Nanobody contacts on an Xcc1710-like domain

The surface this binder covers is a mixed one: a stretch of strand and its neighbouring loops present hydrophobic side chains around a glutamate, and beside them a helix offers small hydrophobic residues flanked by charges. It belongs to an Xcc1710-like domain-containing protein from an unclassified Ferrovum. All structures and binding outcomes here are computed, and none has been measured.

The target sequence is MKLINHLPDANFNITGHGKDFVMVNKERLEKSLVISPTRLERAWVNTLNELNEEHIAQLVAWQPAVLLLGTGHTLTFPKTAILRPLIEAQIGFEVMDTQAACRTYNVLVSEDRFVVAALIV

The starting nanobody is QVQLQESGGGSVQAGGSLKLSCAASGRTISDYPVGWFRQAPGQDREFVATIGRFGTTLYADSVKGRFTISRDNAKNTGYLQMNSLKPEDTAVYYCAASKYFWPKYVDDADYWGQGTQVTVSS

Backbone model:
């Protein structure tokens, strides 16, 4: 288990992560989720194979300044077509494995960026 | 294998500007997050800036507002524009790339260039 001791000024912080879980504040989450400094959605697409354009369009409604897509245990790039809603909305995004996304979320939050991380677990 | 070669270093007076380049060969730089690090004599290599595959940037506090990282995937090259240089910016500057993560930390980098010297005099 990897714990992150530096907590930025946000309501929802990633306080630890591992192969099969993400810790948000005091809660251990073992299923896919979407997190921002002000919102936590505990029900998200279970696997990358289920991810489609409509799921990505829902993330646009969160109004991210930066979107992080955590693709699970390993980095897998989704098909470009499903990312179209982010491109059309001119929302900056990055794709990485979920543990990297957790570390990056904390860094971007500490920089006062409104990051939304959609994490496959 | 990607190979990285820095250029653009040199000597400049305080307040001056330099632009560093990081030319990639062997593979396209567009596959990689790219970072810049620096190492002054007797110190550990420290983070300067990184840019993600899709253009998201992050800077060390000591360089914010003065340095700009960029990439030109068509030229297979990353850049670090350094303005308002100070003597404490004197260091060897290294370009780094990573296959799977932003190279914010030294251990995140998979590939390193050989370094280019930047010297800022008072």
């Amino acid at each position: 288990m990897k714990l992150i001791n530096h907590l930025p000024d946000a309501n929802f912080n990633i306080t630890g992560h591992g192969k099969d879980f993400v810790m948000v504040n005091k809660e251990r989450l073992e299923k896919s989720l979407v997190i921002s400094p002000t919102r936590l959605e505990r029900a998200w697409v279970n696997t990358l194979n289920e991810l489609n354009e409509e799921h990505i369009a829902q993330l646009v409604a969160w109004q991210p300044a930066v979107l992080l897509l955590g693709t699970g245990h390993t980095l897998t790039f989704p098909k470009t077509a499903i990312l179209r809603p982010l491109i059309e909305a001119q929302i900056g995004f990055e794709v990485m494995d979920t543990q990297a996304a957790c570390r990056t979320y904390n860094v971007l939050v500490s920089e006062d960026r409104f990051v939304v991380a959609a994490l496959i677990v | 294998q990607v190979q990285l070669q820095e250029s653009g270093g040199g000597s400049v007076q305080a307040g001056g500007s330099l632009k560093l380049s990081c030319a990639a060969s062997g593979r396209t730089i567009s596959d990689y997050p790219v970072g810049w690090f620096r190492q002054a004599p007797g110190q550990d290599r420290e983070f300067v800036a990184t840019i993600g595959r899709f253009g998201t940037t992050l800077y060390a506090d000591s360089v914010k507002g003065r340095f700009t990282i960029s990439r030109d995937n068509a030229k297979n090259t990353g850049y670090l524009q350094m303005n308002s240089l100070k003597p404490e910016d004197t260091a060897v500057y290294y370009c780094a790339a990573s296959k799977y993560f932003w190279p914010k930390y030294v251990d995140d980098a998979d590939y390193w260039g050989q370094g280019t010297q930047v010297t800022v005099s008072s």

Numbering runs sequentially along each chain, without an antibody scheme. At the start, the binder's CDR2 loop lies against the target's Phe77 and its strand from Phe93 to Val95, while CDR3 rests on the target helix from Ala100 to Leu108. Each trial alters the parent sequence, meaning the best design so far.

Trial 1 puts lysine in place of Arg53, isoleucine in place of Gly55 and tyrosine in place of Leu58, all in CDR2. For this binder, the combination is predicted to hinder binding severely. In the parent, Arg53 lies against the target's Phe77 and hydrogen-bonds to the backbone of its Val95. The binder backbone at 53 and 55 bonds to the target's Glu94, and Leu58 covers the target's Val107 and Glu111. The variant has no reliable placement, so crowding by the larger residues is only a guess.

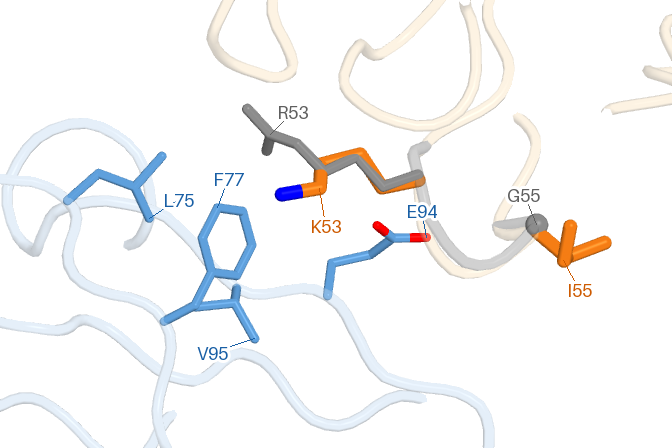
Lys53 and Ile55 laid onto the parent's pose near the target's Phe77, Glu94 and Val95, with old side chains gray, new ones orange and target residues blue. These views use one predicted model apiece and draw its polar contacts as dashes; a bond that most other predictions lack is treated as absent in the text.

Trial 2 puts proline in place of Phe54, glutamate in place of Leu58 and histidine in place of Lys104. Relative to the parent sequence, this is predicted to bind far worse. The binder's Phe54 had nestled among the target's Phe77, Phe93, Glu94 and Val95, and its Lys104 had leaned on the target's Val107. No dependable pose remains. Proline removes both an aromatic ring and a backbone NH, and Glu58 would face the target's like-charged Glu111; either could contribute.

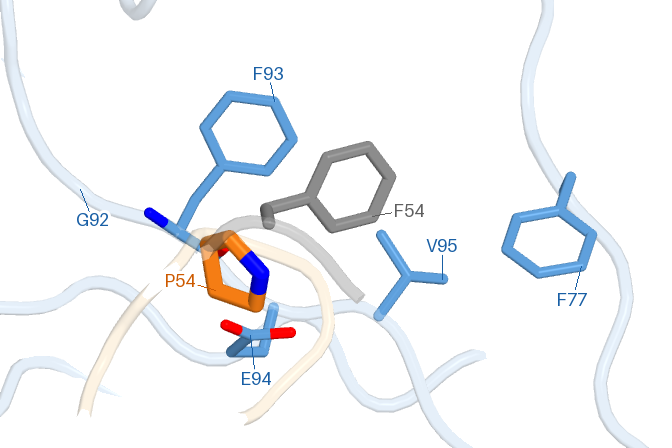
Pro54 laid onto the parent's pose beside the target's Phe77, Phe93, Glu94 and Val95.

Trial 3 has tyrosine in place of Arg53, alanine in place of Tyr100 and lysine in place of Tyr105. The resulting complex is modelled as much less tight than the parent's, with no settled geometry. The parent's CDR3 tyrosines only graze the target's Ala100 and Val107, so suspicion falls on losing the better-connected Arg53, though the changes cannot be separated.

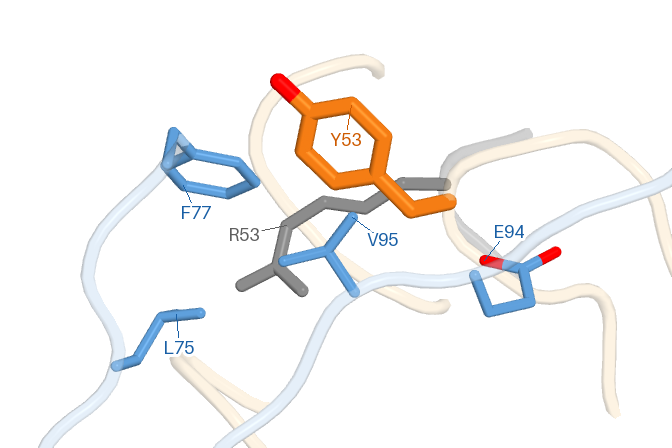
Tyr53 laid onto the parent's pose near the target's Leu75, Phe77, Glu94 and Val95.

Trial 4 brings lysine in place of Arg53, leucine in place of Phe54 and glutamine in place of Phe101: a much worse binder, by prediction, and again one that cannot be placed reliably. The binder's Phe101 had rested on the target's Ala100 and Arg103. Lysine keeps the charge and leucine the hydrophobicity, but all three changes remove flat groups, which may matter for packing.

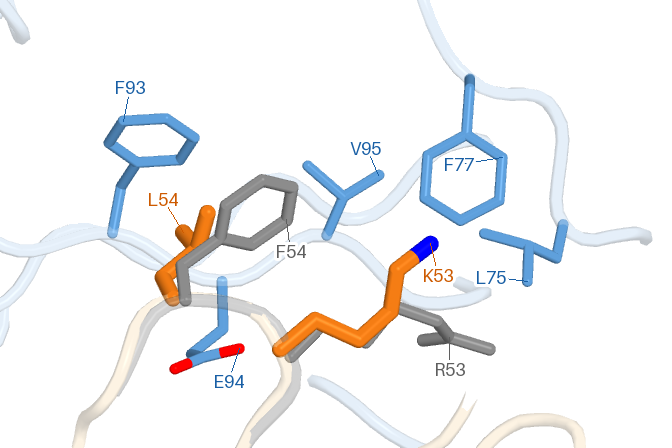
Lys53 and Leu54 laid onto the parent's pose by the target's Phe77, Phe93, Glu94 and Val95.

Trial 5 puts tyrosine in place of Trp102, glycine in place of Pro103 and glutamate in place of Tyr105, all in CDR3. For this binder, the set is expected to hinder binding. The pose shifts: Trp102 had covered the target's Thr104 and Leu108, whereas Tyr102 lies on its Phe77 and Val95. The binder's Gly103 brushes that same Phe77, and Glu105 makes no lasting contact. Replacing proline with glycine may loosen the loop.

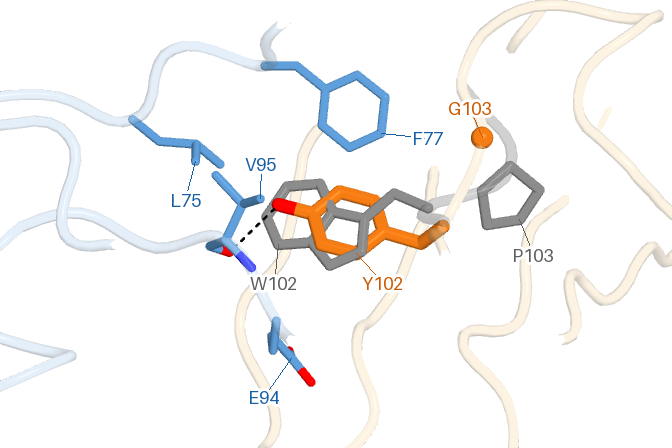
Tyr102 and Gly103 near the target's Phe77 and Val95, with the parent laid onto the new pose.

Trial 6 has leucine in place of Arg53, glutamate in place of Thr56 and asparagine in place of Tyr100. Relative to the parent sequence, predicted binding is far worse, and no trustworthy pose emerges. The binder's Thr56 had touched the target's Val66 and hydrogen-bonded to its Glu94 through both backbone and side chain. A carboxylate there would plausibly repel Glu94, on top of losing the binder's arginine.

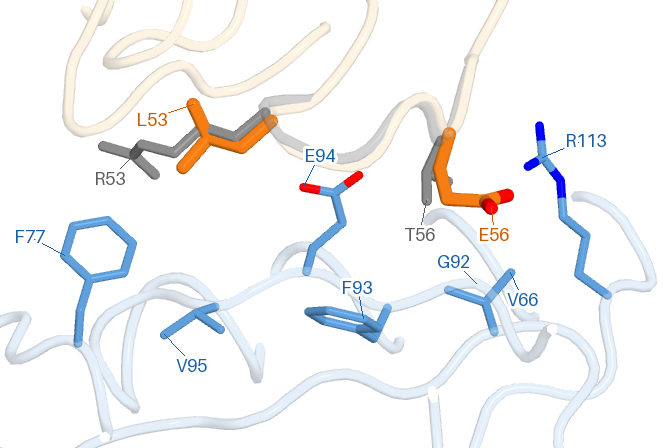
Leu53 and Glu56 laid onto the parent's pose near the target's Val66, Phe77 and Glu94.

Trial 7 puts tryptophan in place of Phe101, histidine in place of Trp102 and glutamate in place of Tyr105. This complex is computed to be about as tight as the parent's, and the parent stays. The pose shifts, taking Trp101 from the helix to the target's Thr80, Leu83 and Phe93, and His102 to its Phe77; Glu105 has no steady partner. Meanwhile CDR2 loses Gly55's bond to the target's Glu94, Thr56's contact with its Val66 and Thr57's bond to its Arg113. The new aromatic packing may offset those losses.

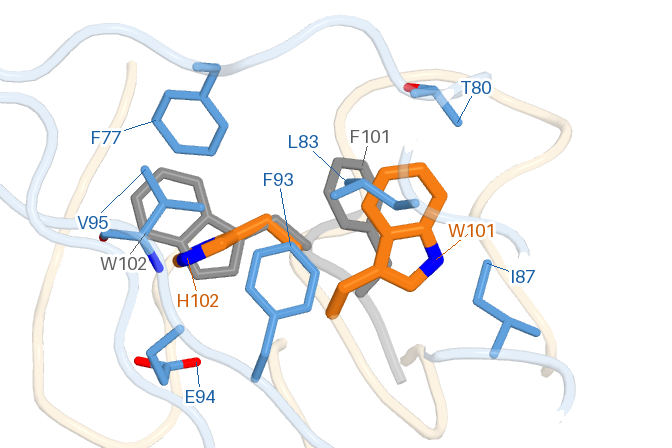
Trp101 and His102 by the target's Phe77, Thr80, Leu83 and Phe93, with the parent laid onto the new pose.

Trial 8 is arginine in place of Phe54, alone: a far worse predicted binder, with no convincing placement. Here the effect belongs to one position. Although the target's Glu94 is close enough to suggest a salt bridge, its Phe77, Phe93 and Val95 make the site largely hydrophobic, and it probably needs the ring more than a charge.

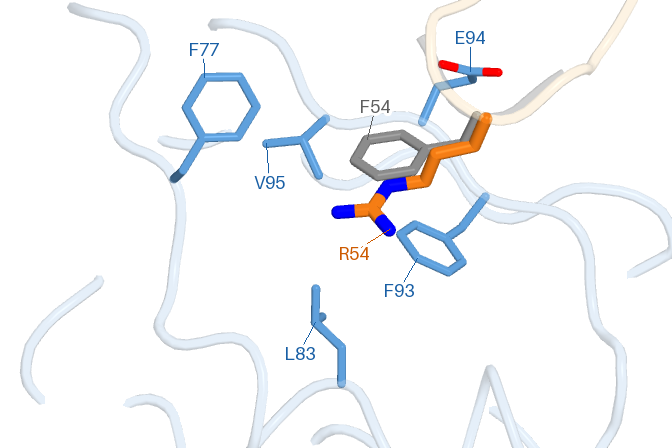
Arg54 laid onto the parent's pose among the target's Phe77, Phe93, Glu94 and Val95.

Trial 9 puts valine in place of Thr56. For this binder, the change is predicted to help binding. Valine has nearly threonine's shape, with a methyl where the hydroxyl was. It gives up the side-chain hydrogen bond to the target's Glu94, keeps the backbone one, and extends its packing from the target's Val66 and Glu94 to Gly92 and Phe93. Nonpolar contact seems to be worth more here than the hydroxyl.

Val56 is carried forward. In this new parent, CDR3 also sits a little differently: Phe101 contacts the target's Glu94, Met96 and Thr104, and Trp102 its Thr104.

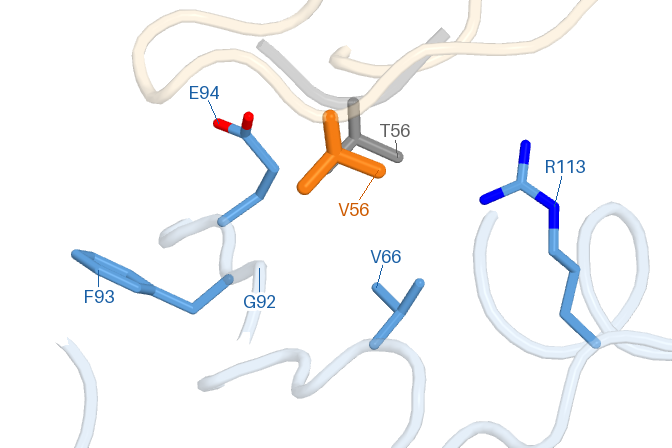
Val56 in place of threonine beside the target's Val66, Gly92, Phe93 and Glu94.

Trial 10 has alanine in place of Pro33, threonine in place of Val56 and tyrosine in place of Trp102. Relative to the parent sequence, it is expected to bind much worse. The binder adopts a different pose, with Tyr102 against the target's Phe77, Thr80, Leu83 and Phe93 and hydrogen-bonded to its Pro78 and Thr80. Thr56 regains its side-chain bond to the target's Glu94 but loses valine's packing, while position 33 in CDR1 has no steady contact either way. Extra hydrogen bonds evidently need not make a better interface.

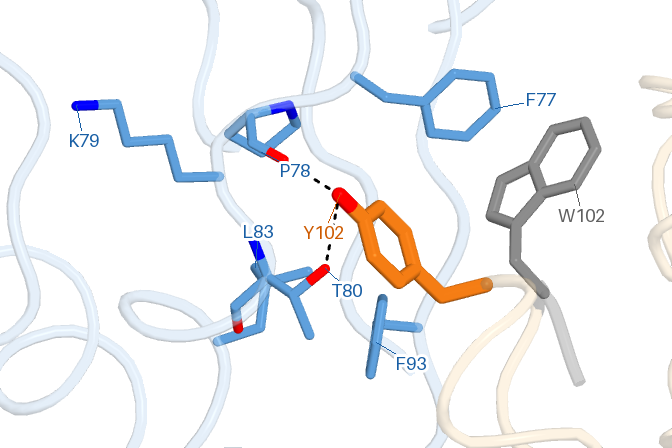
Tyr102 near the target's Phe77, Pro78, Thr80 and Phe93, with the parent laid onto the new pose.

Trial 11 puts tyrosine in place of Phe101, glutamate in place of Tyr105 and tryptophan in place of Asp108. The modelled complex is far less tight than the parent's, and differently arranged. The binder's Asp108 had formed a salt bridge with the target's Arg103, whereas Trp108 lies on its Thr80. Tyr101 moves to the target's Phe77, Glu94 and Val95, and Glu105 finds no regular partner. Losing the hold on the helix may explain the drop.

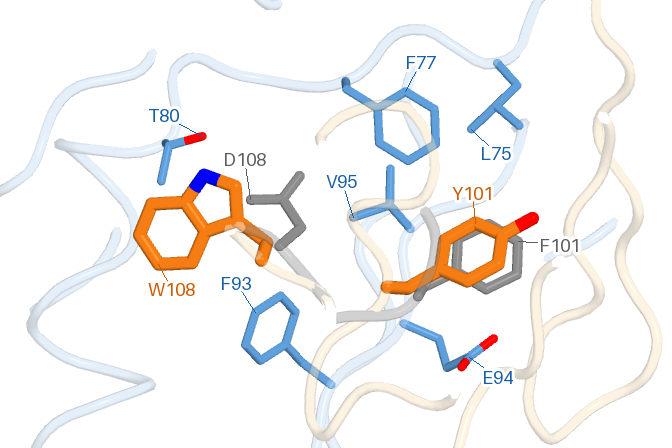
Tyr101 and Trp108 near the target's Phe77, Thr80, Glu94 and Val95, with the parent laid onto the new pose.

Trial 12 brings isoleucine in place of Tyr100, leucine in place of Phe101 and proline in place of Lys104: by prediction a much poorer binder, without a credible pose. In this parent, Tyr100 rests on the target's Ala100, Phe101 spans strand and helix, and Lys104 skims the target's Val107. Removing both rings could cost packing, and proline could distort the loop.

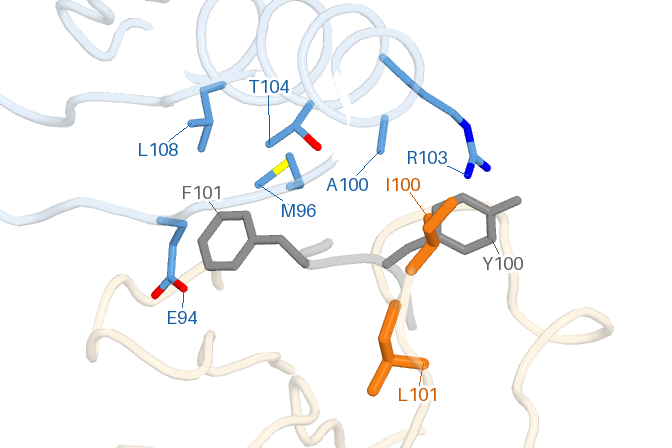
Ile100 and Leu101 laid onto the parent's pose near the target's Met96, Ala100 and Thr104.

Trial 13 has serine in place of Arg53, threonine in place of Phe101 and serine in place of Tyr105. For this binder, the three together are computed to hinder binding greatly. Ser53 keeps the backbone bond to the target's Glu94 but no longer covers its Phe77. Thr101 only brushes the target's Ala100 and Arg103, and Ser105 makes no steady contact. The binder's Trp102 gains contact with the target's Glu94, apparently too little to replace what the larger side chains supplied.

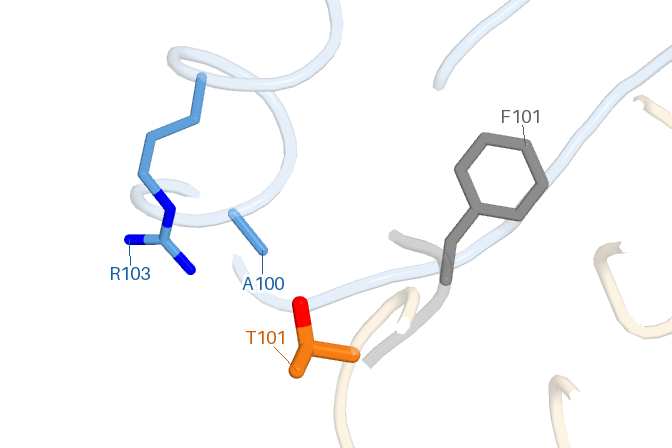
Thr101 beside the target's Ala100 and Arg103, with the parent laid onto the new pose.

Trial 14 puts proline in place of Gly55. Relative to the parent sequence, this is predicted to bind far worse. Proline has no backbone NH, and glycine's hydrogen bond to the target's Glu94 gives way to a glancing touch. The binder's Phe54 gains a backbone bond with the target's Phe93 but stops packing against Glu94, and Phe101 leaves the target's Met96 and Thr104. The disturbance thus seems to spread to both loops.

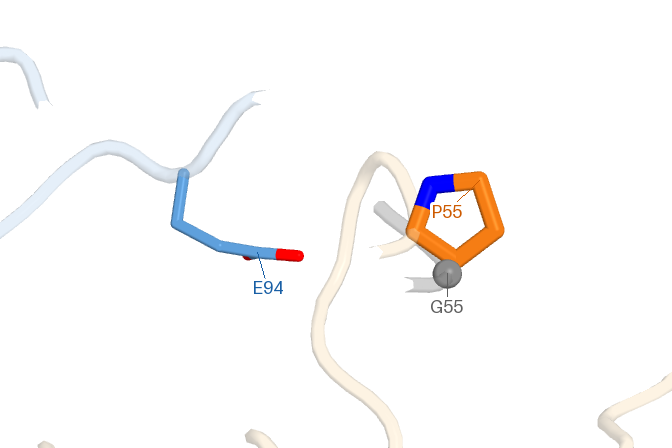
Pro55 in place of glycine next to the target's Glu94.

Trial 15 has glutamate in place of Arg53. The complex is predicted to be less tight than the parent's. The backbone bond to the target's Glu94 survives, but packing on its Phe77 is lost. Arginine's long, flat-ended cation suits an aromatic face, whereas glutamate is shorter and brings negative charge near the target's Glu94; both differences may count.

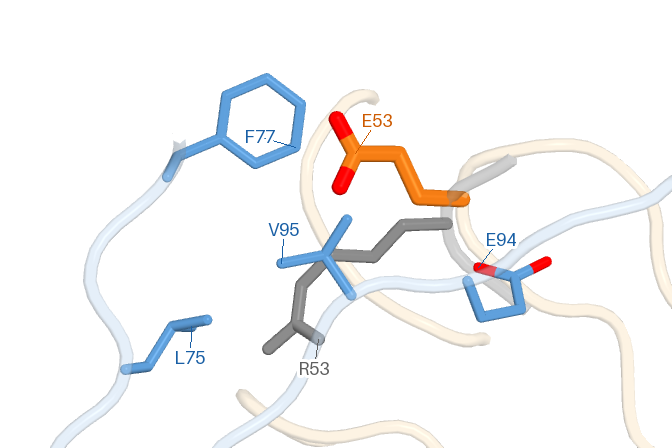
Glu53 in place of arginine near the target's Phe77, Glu94 and Val95.

Trial 16 is methionine in place of Leu58: essentially no change in predicted binding, so leucine stays. Methionine keeps contact with the target's Val107 and Glu111 and also reaches its Leu108. The binder's Phe101, however, loses the target's Met96 and Thr104, which may cancel the gain.

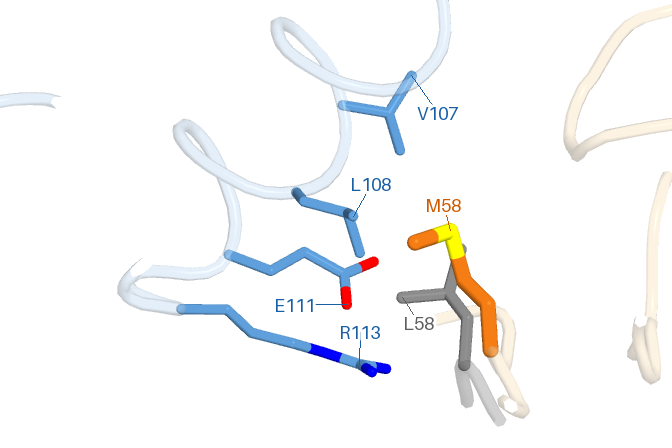
Met58 in place of leucine by the target's Val107, Leu108 and Glu111.

Trial 17 puts alanine in place of Thr57, leucine in place of Ser98 and leucine in place of Trp102. For this binder, the combination is expected to help binding, and all three are kept. Ala57 preserves the backbone bond to the target's Arg113, and position 98 has no steady target contact before or after. Where tryptophan lay on the target's Thr104, Leu102 lies against its Arg103 and Val107, while the binder's Phe101 loses the target's Met96. Leucine may fit the helix better, but no change is isolated, and the contacts do not reveal what the other two contribute.

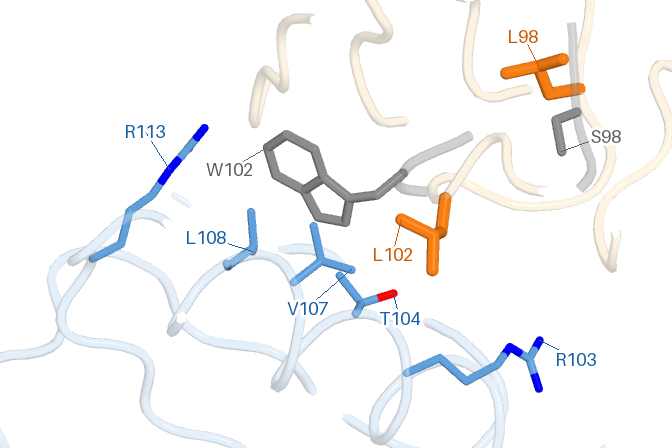
Leu102 and Leu98, with the target's Arg103, Thr104, Val107 and Leu108.

The best design overall carries Val56, Ala57, Leu98 and Leu102. It is predicted to bind far better than the starting nanobody, with moderate confidence in the modelled interface.

Its sequence is QVQLQESGGGSVQAGGSLKLSCAASGRTISDYPVGWFRQAPGQDREFVATIGRFGVALYADSVKGRFTISRDNAKNTGYLQMNSLKPEDTAVYYCAALKYFLPKYVDDADYWGQGTQVTVSS

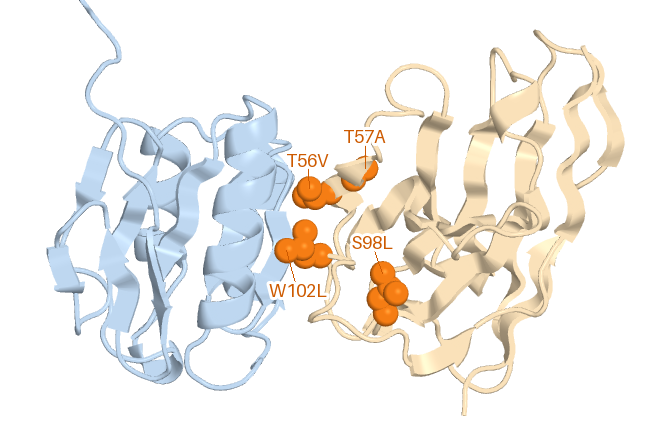
The whole final complex, with the target pale blue, the binder pale orange and side chains that differ from the start as orange spheres.

The predictions favor a binder whose CDR2 backbone, from 53 to 56, hydrogen-bonds to the target's Glu94, with nonpolar packing around it. That means arginine at 53 against the target's Phe77, phenylalanine at 54 on its aromatic patch, glycine at 55, and valine at 56 beside its Val66 and Phe93. Position 57 bonds to the target's Arg113 through backbone, so alanine suffices, and leucine or methionine at 58 covers the target's Val107.

Along the target helix, the favored design has aromatics at binder positions 100 and 101 and leucine at 102, though that evidence comes from grouped changes. Its framework Lys64 pairs with the target's Glu111, with the like-charged Asp61 nearby, and neither is tested. The clearest things to avoid in the binder are glutamate at 53, arginine at 54 and proline at 55, and none of the variants that move CDR3 toward the target's Phe77 improves predicted binding.